# Designing a minibinder against antibiotic biosynthesis monooxygenase

The target is antibiotic biosynthesis monooxygenase from a Deltaproteobacteria bacterium.

Target sequence: MANEKAVLFIGANRPIVGREAEAMALWSETGAWLESQQKAGWFARWDGFWLTPHGGDMNSAFTCYGDRAKLDEWRRTDAFEAWVFRASTCLSDLGVIPGVSYAAASETMARRASAVGANR

Starting binder: SRVSRETVRRFLEDNPDIADFLREHFGIDFDRAIDSVESLVNKVKEGKMKEKSLKYMPGSERLQRLYDS

Computed backbone of the complex, before any changes:
């Protein structure tokens, strides 16, 4: 079963004013690109979101689930760095943020609680 | 073989949900939406972008009909 414990969160706000056509092209190409990266084995699963307008600093996001070491290696590939550079020229508030899945975080907290109890 | 601006305008007039999405998530008005969709579809028709890229956009099946026209 594929490891899905680590997350890479890639989020952004609306396009930079004047760069909307470039942002549209980027988003159109990103889904197929993520599919190719998943098939290459960088992560096990991904999902994407268009976020309901809320007045905040986030409009869209992707989540990639996999092994922490593989996701960290992926971030350093030329393909990933090229995508981030292109995104930074046309999307505002771009963030590439490593994390852990909800389920993996819950397991860690359960192990920590057991270790504390055992040491009492 | 390029899709004309007028064809894109008619498409967005017939599909206001797509125009609304572009306004909400890309911050562009109707005229700028015409420009962006025209650019996108013609990139696919000219081989500068893969046809399957359109499937990740809202209204992708309708956009493919525009590309195929």
């Amino acid at each position: 079963m594929a490891n899905e414990k680590a997350v890479l969160f890639i989020g952004a706000n609306r396009p930079i004013v004047g760069r909307e056509a470039e942002a549209m092209a980027l988003w159109s190409e990103t889904g197929a690109w993520l599919e190719s990266q998943q098939k290459a084995g960088w992560f096990a699963r991904w999902d994407g979101f268009w976020l309901t307008p809320h007045g905040g600093d986030m409009n869209s996001a992707f989540t990639c689930y996999g092994d922490r070491a593989k996701l960290d290696e992926w971030r350093r590939t030329d393909a990933f760095e090229a995508w981030v550079f292109r995104a930074s020229t046309c999307l505002s508030d771009l963030g590439v943020i490593p994390g852990v899945s909800y389920a993996a975080a819950s397991e860690t907290m359960a192990r920590r609680a057991s270790a504390v109890g055992a040491n009492r | 073989s390029r899709v004309s601006r007028e064809t894109v305008r008619r498409f967005l007039e017939d599909n206001p949900d797509i125009a609304d999405f572009l306004r909400e998530h890309f911050g562009i008005d109707f005229d700028r939406a015409i420009d962006s969709v025209e650019s996108l579809v013609n990139k696919v028709k000219e081989g500068k972008m893969k046809e399957k890229s359109l499937k990740y956009m809202p209204g992708s099946e309708r956009l493919q009909r525009l590309y195929d026209s």

Every structure and outcome here is a computational prediction, not a measurement.

## The binder's helices and the target's helical face

Problem: Would the binder be predicted to bind better or worse after L22I/Y56W?

Solution: Neither, it should be similar. The changes reshape a hydrophobic side chain in binder helix 2 and enlarge an aromatic one in helix 4. Neither the start nor the mutant settles into a reliable pose, so there are no contacts to compare. The start remains the current lead.

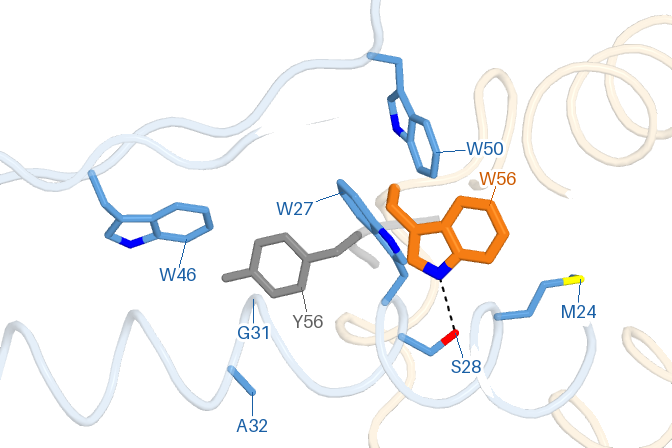
Y56W near target Trp27, Gly31 and Trp50, with the old side chain gray, the new one orange and target residues blue. Dashes in these pictures mark polar contacts in a single prediction; the text counts only contacts that most of the models share.

Problem: Determine whether S36V/L40E is predicted to retain, exceed or fall short of the current lead's binding.

Solution: It exceeds it, and becomes the current lead. A defined pose emerges, with binder helix 3 lying against the target. Val36 rests on target Glu20, Ala21 and Met24, and Glu40 on target Met24 and Ala25. Valine plausibly suits this largely nonpolar patch better than serine does, though the two changes share the credit.

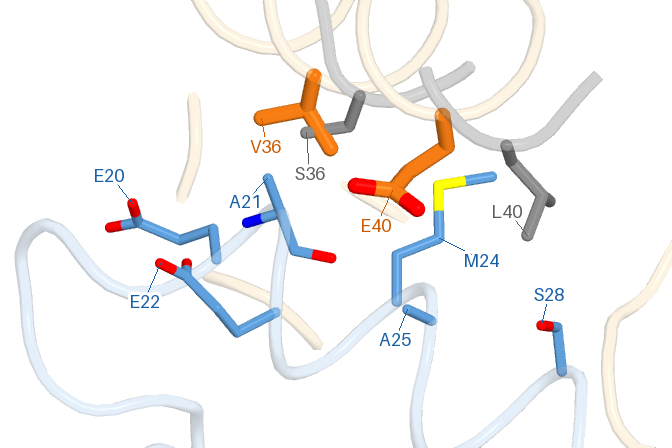
S36V/L40E beside target Glu20, Ala21, Met24 and Ala25.

Problem: Assess whether F26L/K52L damages predicted binding.

Solution: It does, severely, and the pose becomes uncertain. In the current lead, Phe26 of helix 2 nestles among target Pro15, Ala23, Met24, Trp27 and Trp50, while Lys52 of helix 4 leans on target Ser28. Leucine may be too small to replace the ring in that hydrophobic pocket, although losing the lysine could also contribute.

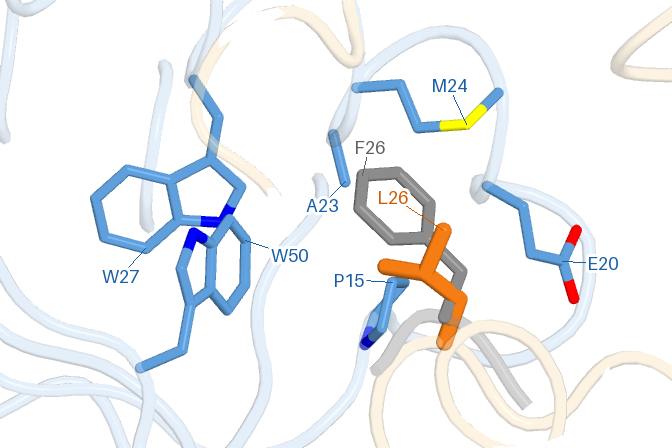
F26L among target Pro15, Ala23, Met24, Trp27 and Trp50.

Problem: Which better describes S39T in the model: a stronger binder than the current lead, or a weaker one?

Solution: Neither; it binds equivalently. Ser39 in binder helix 3 only grazes target Ala21, whereas threonine, with its extra methyl group, sits against it. Binder His25 also picks up target Pro53. These additions appear to count for little, and serine stays.

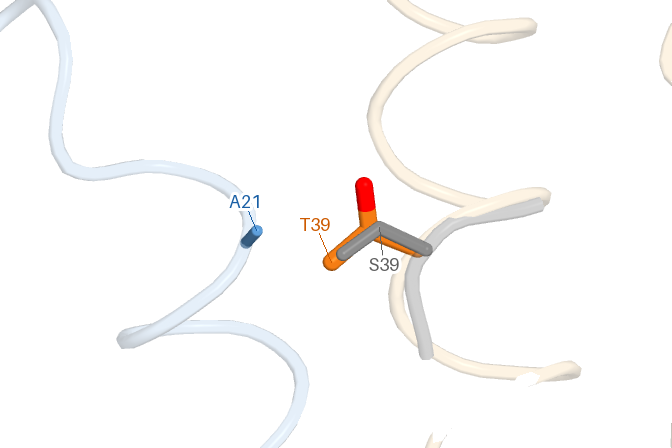
S39T next to target Ala21.

Problem: Is binding expected to be better or worse after R32V/L54Q?

Solution: Worse, apparently. Arg32 in binder helix 3 forms a salt bridge with target Glu20, which a short, neutral valine cannot do. Leu54 in helix 4 merely brushes target Ser28. The mutant has no dependable pose. The missing charge pair is a reasonable suspect, but glutamine might also disturb the binder's own packing.

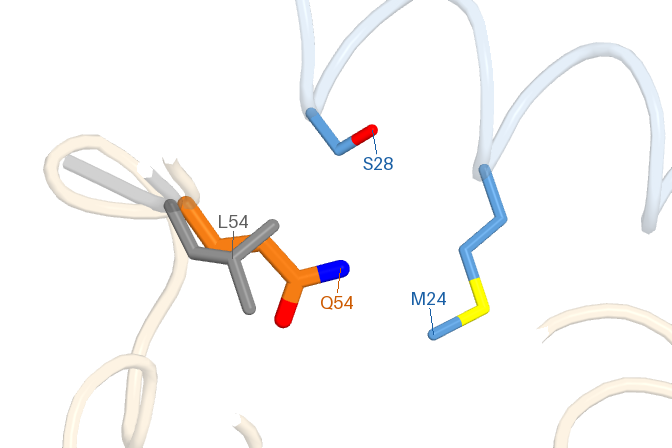
L54Q near target Met24 and Ser28.

Problem: Does I28V retain, exceed or fall short of the current lead's computed binding?

Solution: It retains it. Binder Ile28, in the loop after helix 2, lies against target Glu20. Valine is one carbon smaller but similarly branched and keeps that contact. The current lead keeps its isoleucine.

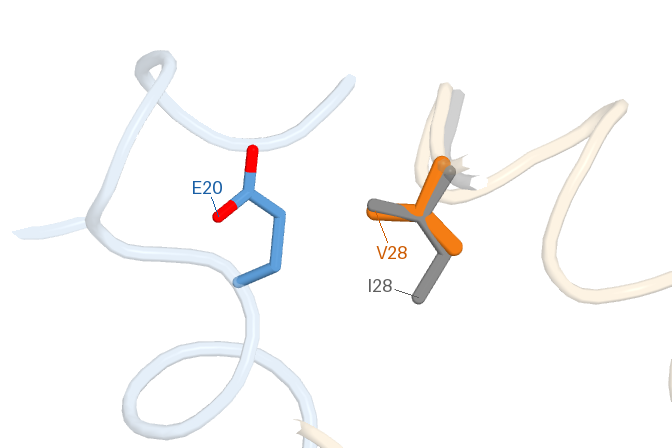
I28V beside target Glu20.

Problem: Assess whether V36M/Y67A harms binding in the model.

Solution: It does; binding suffers, and the binder can no longer be placed reliably. Binder Val36 fits against target Glu20, Ala21 and Met24, where a longer methionine may be hard to accommodate. Tyr67 in helix 5 only skims target Met24, but removing its ring could loosen the binder's fold. Either change may be responsible.

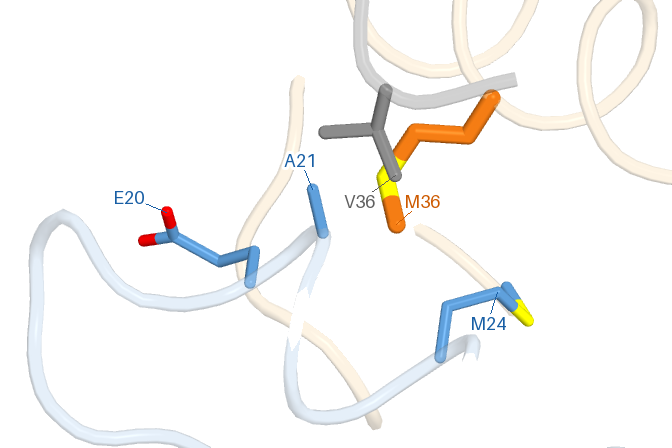
V36M against target Glu20, Ala21 and Met24.

Problem: Is F26R/L54A predicted to be a stronger binder than the current lead, or a weaker one?

Solution: A much weaker one, with no trustworthy pose. Arginine replaces the binder ring that fills the pocket around target Met24 and Trp27, and burying a charge there would probably be costly. Alanine shortens binder Leu54, which hardly reaches target Ser28. Both Phe26 mutants fare very badly, suggesting that the ring matters, though each carries a second change.

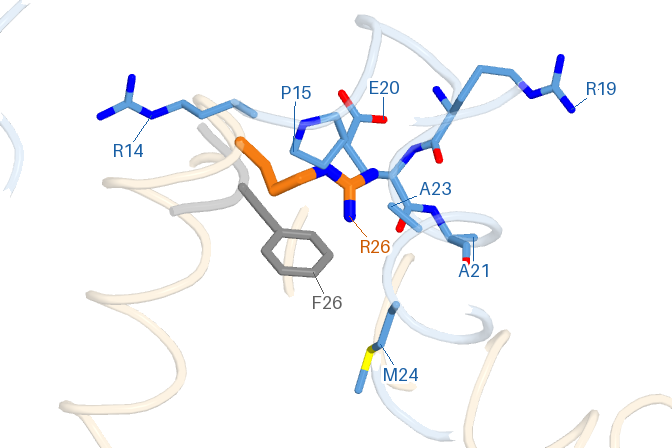
F26R laid onto the earlier design's pose, near target Pro15, Glu20, Ala23 and Met24.

## The rim of the interface and the binder's loops

Problem: Would the modelled binder bind better or worse after E24D/K52R?

Solution: Neither, it should be similar. Like the glutamate it replaces, binder Asp24 in helix 2 hydrogen-bonds to target Arg14 through backbone and touches target Pro53. Binder Arg52 keeps lysine's contact with target Ser28, adding a hydrogen bond to it and a salt bridge to target Glu29.

Elsewhere, binder Tyr56 gains a hydrogen bond to target Glu35, and binder Phe26 trades target Trp50 for Glu20. The new polar bonds may only repay the cost of shedding water, or be offset by that trade. Neither change is kept.

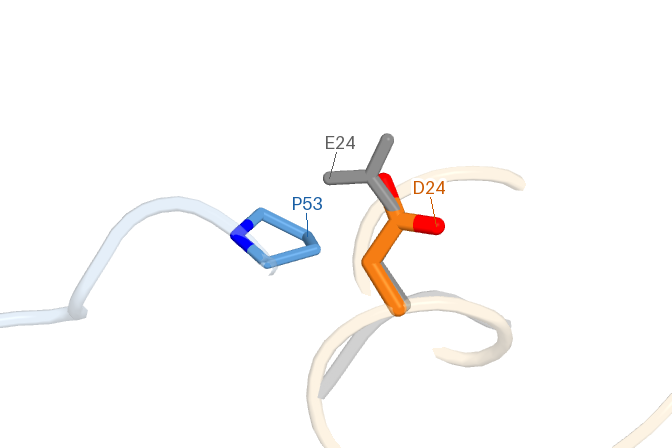
E24D beside target Pro53.

Problem: Determine whether V41I/E46D is expected to retain, exceed or fall short of the current lead's binding.

Solution: It far exceeds it, and becomes the current lead. Both positions belong to binder helix 3, and neither holds a steady contact with the target before or after. Nearby, binder Glu40 swaps its packing on target Ala25 for a hydrogen bond to that residue's backbone, and binder Lys43 now rests on Ala25. Binder His25 gains target Pro53, while binder Phe26 loses target Trp27.

The changes may help seat the helix, perhaps through isoleucine's extra bulk. The contacts alone do not explain so large a gain.

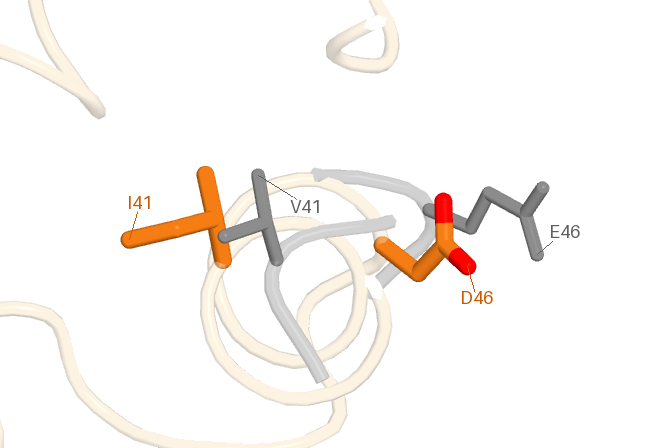
V41I/E46D, with no target residue close enough to be drawn.

Problem: Assess whether M57S/L63A damages computed binding.

Solution: It does, badly, leaving no well-defined pose. Met57, in the binder loop after helix 4, lies across target Met24, Trp27 and Ser28. A small, polar serine would probably leave that mostly hydrophobic surface uncovered. Leu63 in helix 5 has only a glancing contact with target Met24, but trimming it could weaken the binder's core.

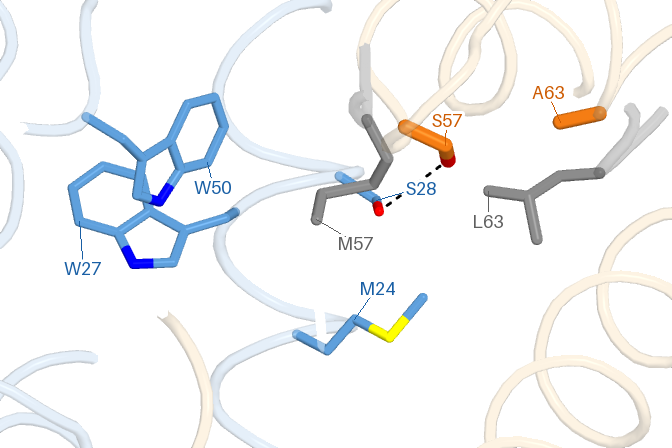
M57S/L63A near target Met24, Trp27, Ser28 and Trp50.

Problem: Now that the current lead carries V41I/E46D, is I28V predicted to make a stronger binder or a weaker one?

Solution: A stronger one, and it becomes the current lead. Binder residue 28 lies on target Glu20 as either isoleucine or valine, so the contacts offer no explanation. The same change was neutral earlier, which suggests that its value depends on the rest of the binder.

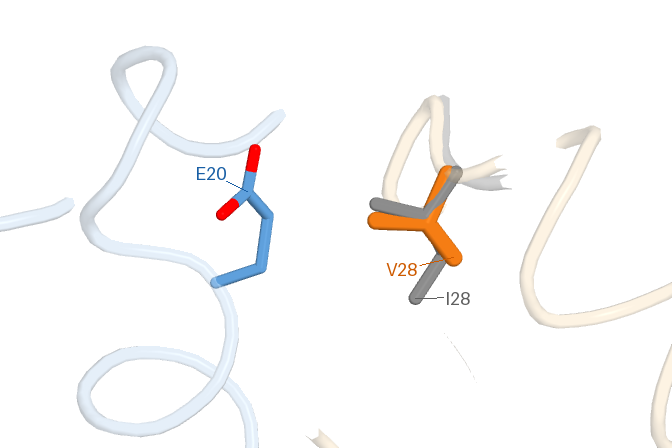
I28V next to target Glu20.

Problem: Should predicted binding be better or worse after E24D alone?

Solution: Neither, it should be similar. Binder residue 24 keeps its backbone hydrogen bond to target Arg14 and its contact with target Pro53. A bond made through backbone plausibly cares little about side-chain length. Glutamate stays.

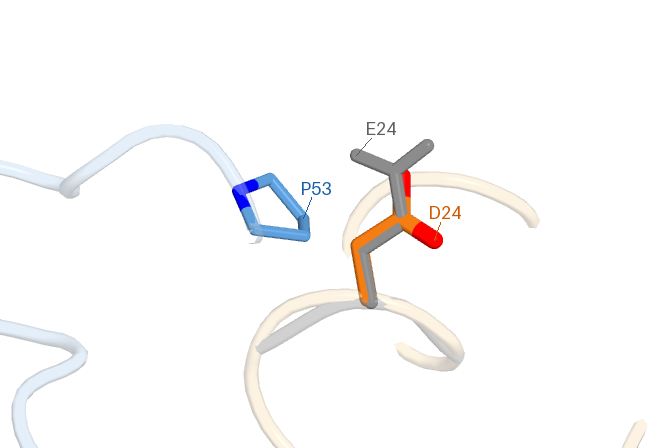
E24D next to target Pro53.

## The surface around target Glu20, Met24 and Trp50

Problem: Does R32M/E40S retain, exceed or fall short of the current lead's modelled binding?

Solution: It falls far short. Binder Arg32 pairs with target Glu20, whereas methionine finds no stable partner. Binder Glu40 lies on target Met24 and hydrogen-bonds to target Ser28 and the Ala25 backbone, while serine scarcely reaches Met24. Binder Lys43, Met49 and Met57 also lose contact with target Ala25, Ser28 and Trp27, respectively.

Binder Lys52 and Tyr56 find new contacts, and binder Lys55 forms a salt bridge with target Glu35. These apparently cannot make up for removing both polar anchors from helix 3.

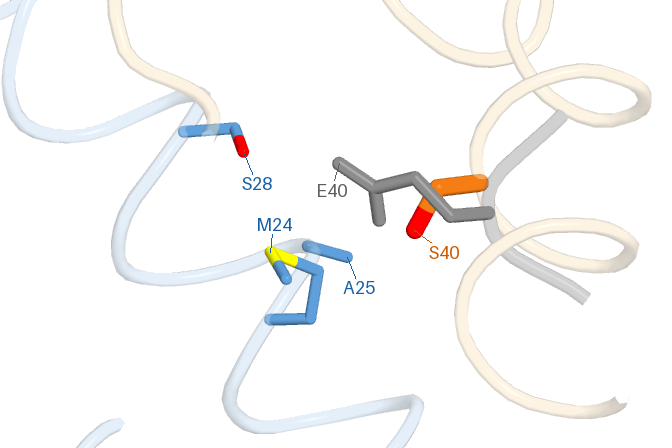
E40S near target Met24, Ala25 and Ser28.

Problem: Assess whether F21D is expected to damage binding.

Solution: It does, heavily. Phe21 in binder helix 2 rests against target Trp50, and aspartate makes no lasting contact. The effects spread: binder Phe26 loses target Pro15, and binder Arg32 and Val36 both lose target Glu20. Binder Leu22 and Glu40 gain packing on target Met24 and Ala25, but Glu40 also approaches the like charge of target Glu29.

This is a single change, so the loss traces to position 21. Its ring likely helps hold the whole binder in register.

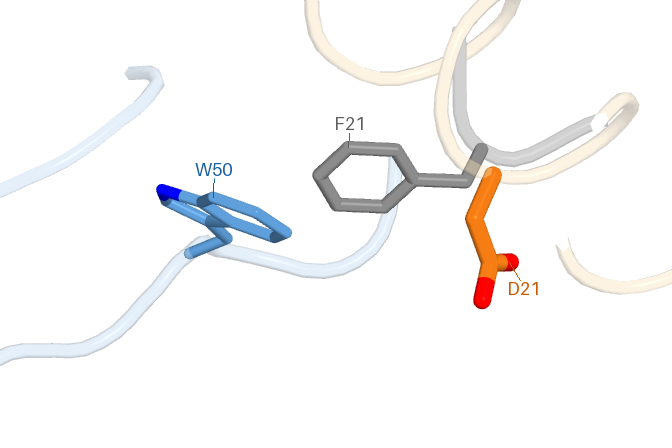
F21D beside target Trp50.

Problem: Which better describes E24F/V36N as modelled: a stronger binder than the current lead, or a weaker one?

Solution: A far weaker one. Binder Phe24 preserves the backbone bond to target Arg14 and the contact with target Pro53. Binder Asn36 still meets target Ala21 and Met24 but gives up target Glu20. Binder Lys43, Met49 and Ser53 lose target Ala25, Ser28 and Glu29, respectively, while binder Leu22, Glu40 and Lys52 gain packing. A polar amide on valine's nonpolar patch is the likelier cause, though the new phenylalanine cannot be ruled out.

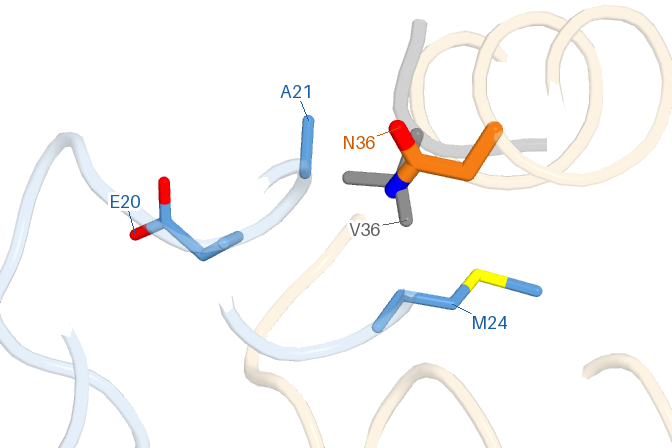
V36N against target Glu20, Ala21 and Met24.

Problem: Would the binder be predicted to bind better or worse after V36S/M57S?

Solution: Much worse, apparently, and the pose is no longer reliable. Binder Val36 covers target Glu20, Ala21 and Met24, and binder Met57 spans target Met24, Trp27, Ser28 and Trp50. Two serines probably strip away too much hydrophobic surface around Met24. That fits the earlier mutants at both positions, although neither is ever changed alone.

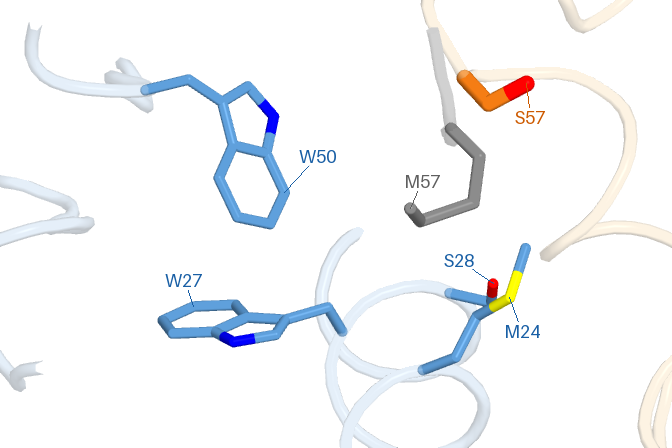
M57S laid onto the earlier design's pose, near target Met24, Trp27, Ser28 and Trp50.

## What this target wants

The best design carries I28V/S36V/L40E/V41I/E46D. It has a confidently modelled interface and is predicted to bind far better than the start.

Final binder: SRVSRETVRRFLEDNPDIADFLREHFGVDFDRAIDVVESEINKVKDGKMKEKSLKYMPGSERLQRLYDS

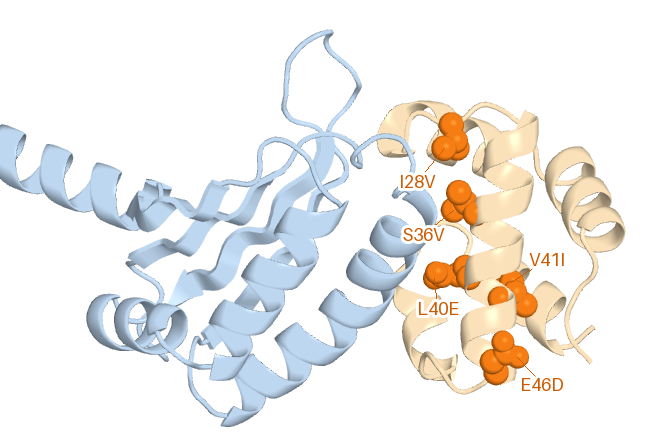
The whole final complex, with the target pale blue, the binder pale orange and side chains that differ from the start as orange spheres.

The predictions favor hydrophobic cover over target Met24, Trp27 and Trp50: aromatic rings at binder positions 21 and 26, a compact valine at 36 and a long methionine at 57. The evidence is cleanest for Phe21, since the others change only in pairs.

Around that core, they favor binder Arg32 opposite target Glu20, and binder Glu40 reaching target Ser28 and the Ala25 backbone. In the final model, binder His25 also hydrogen-bonds to target Asn59, and binder Tyr56 to target Glu35. Binder Ile41 and Asp46 help as a pair without steadily touching the target, and Val28 helps once they are present.

Conservative changes at binder positions 24, 39 and 52 appear tolerated but bring no gain. The predictions argue against shrinking the hydrophobic anchors, replacing them with polar or charged side chains, lengthening residue 36, or giving up the polar contacts of helix 3.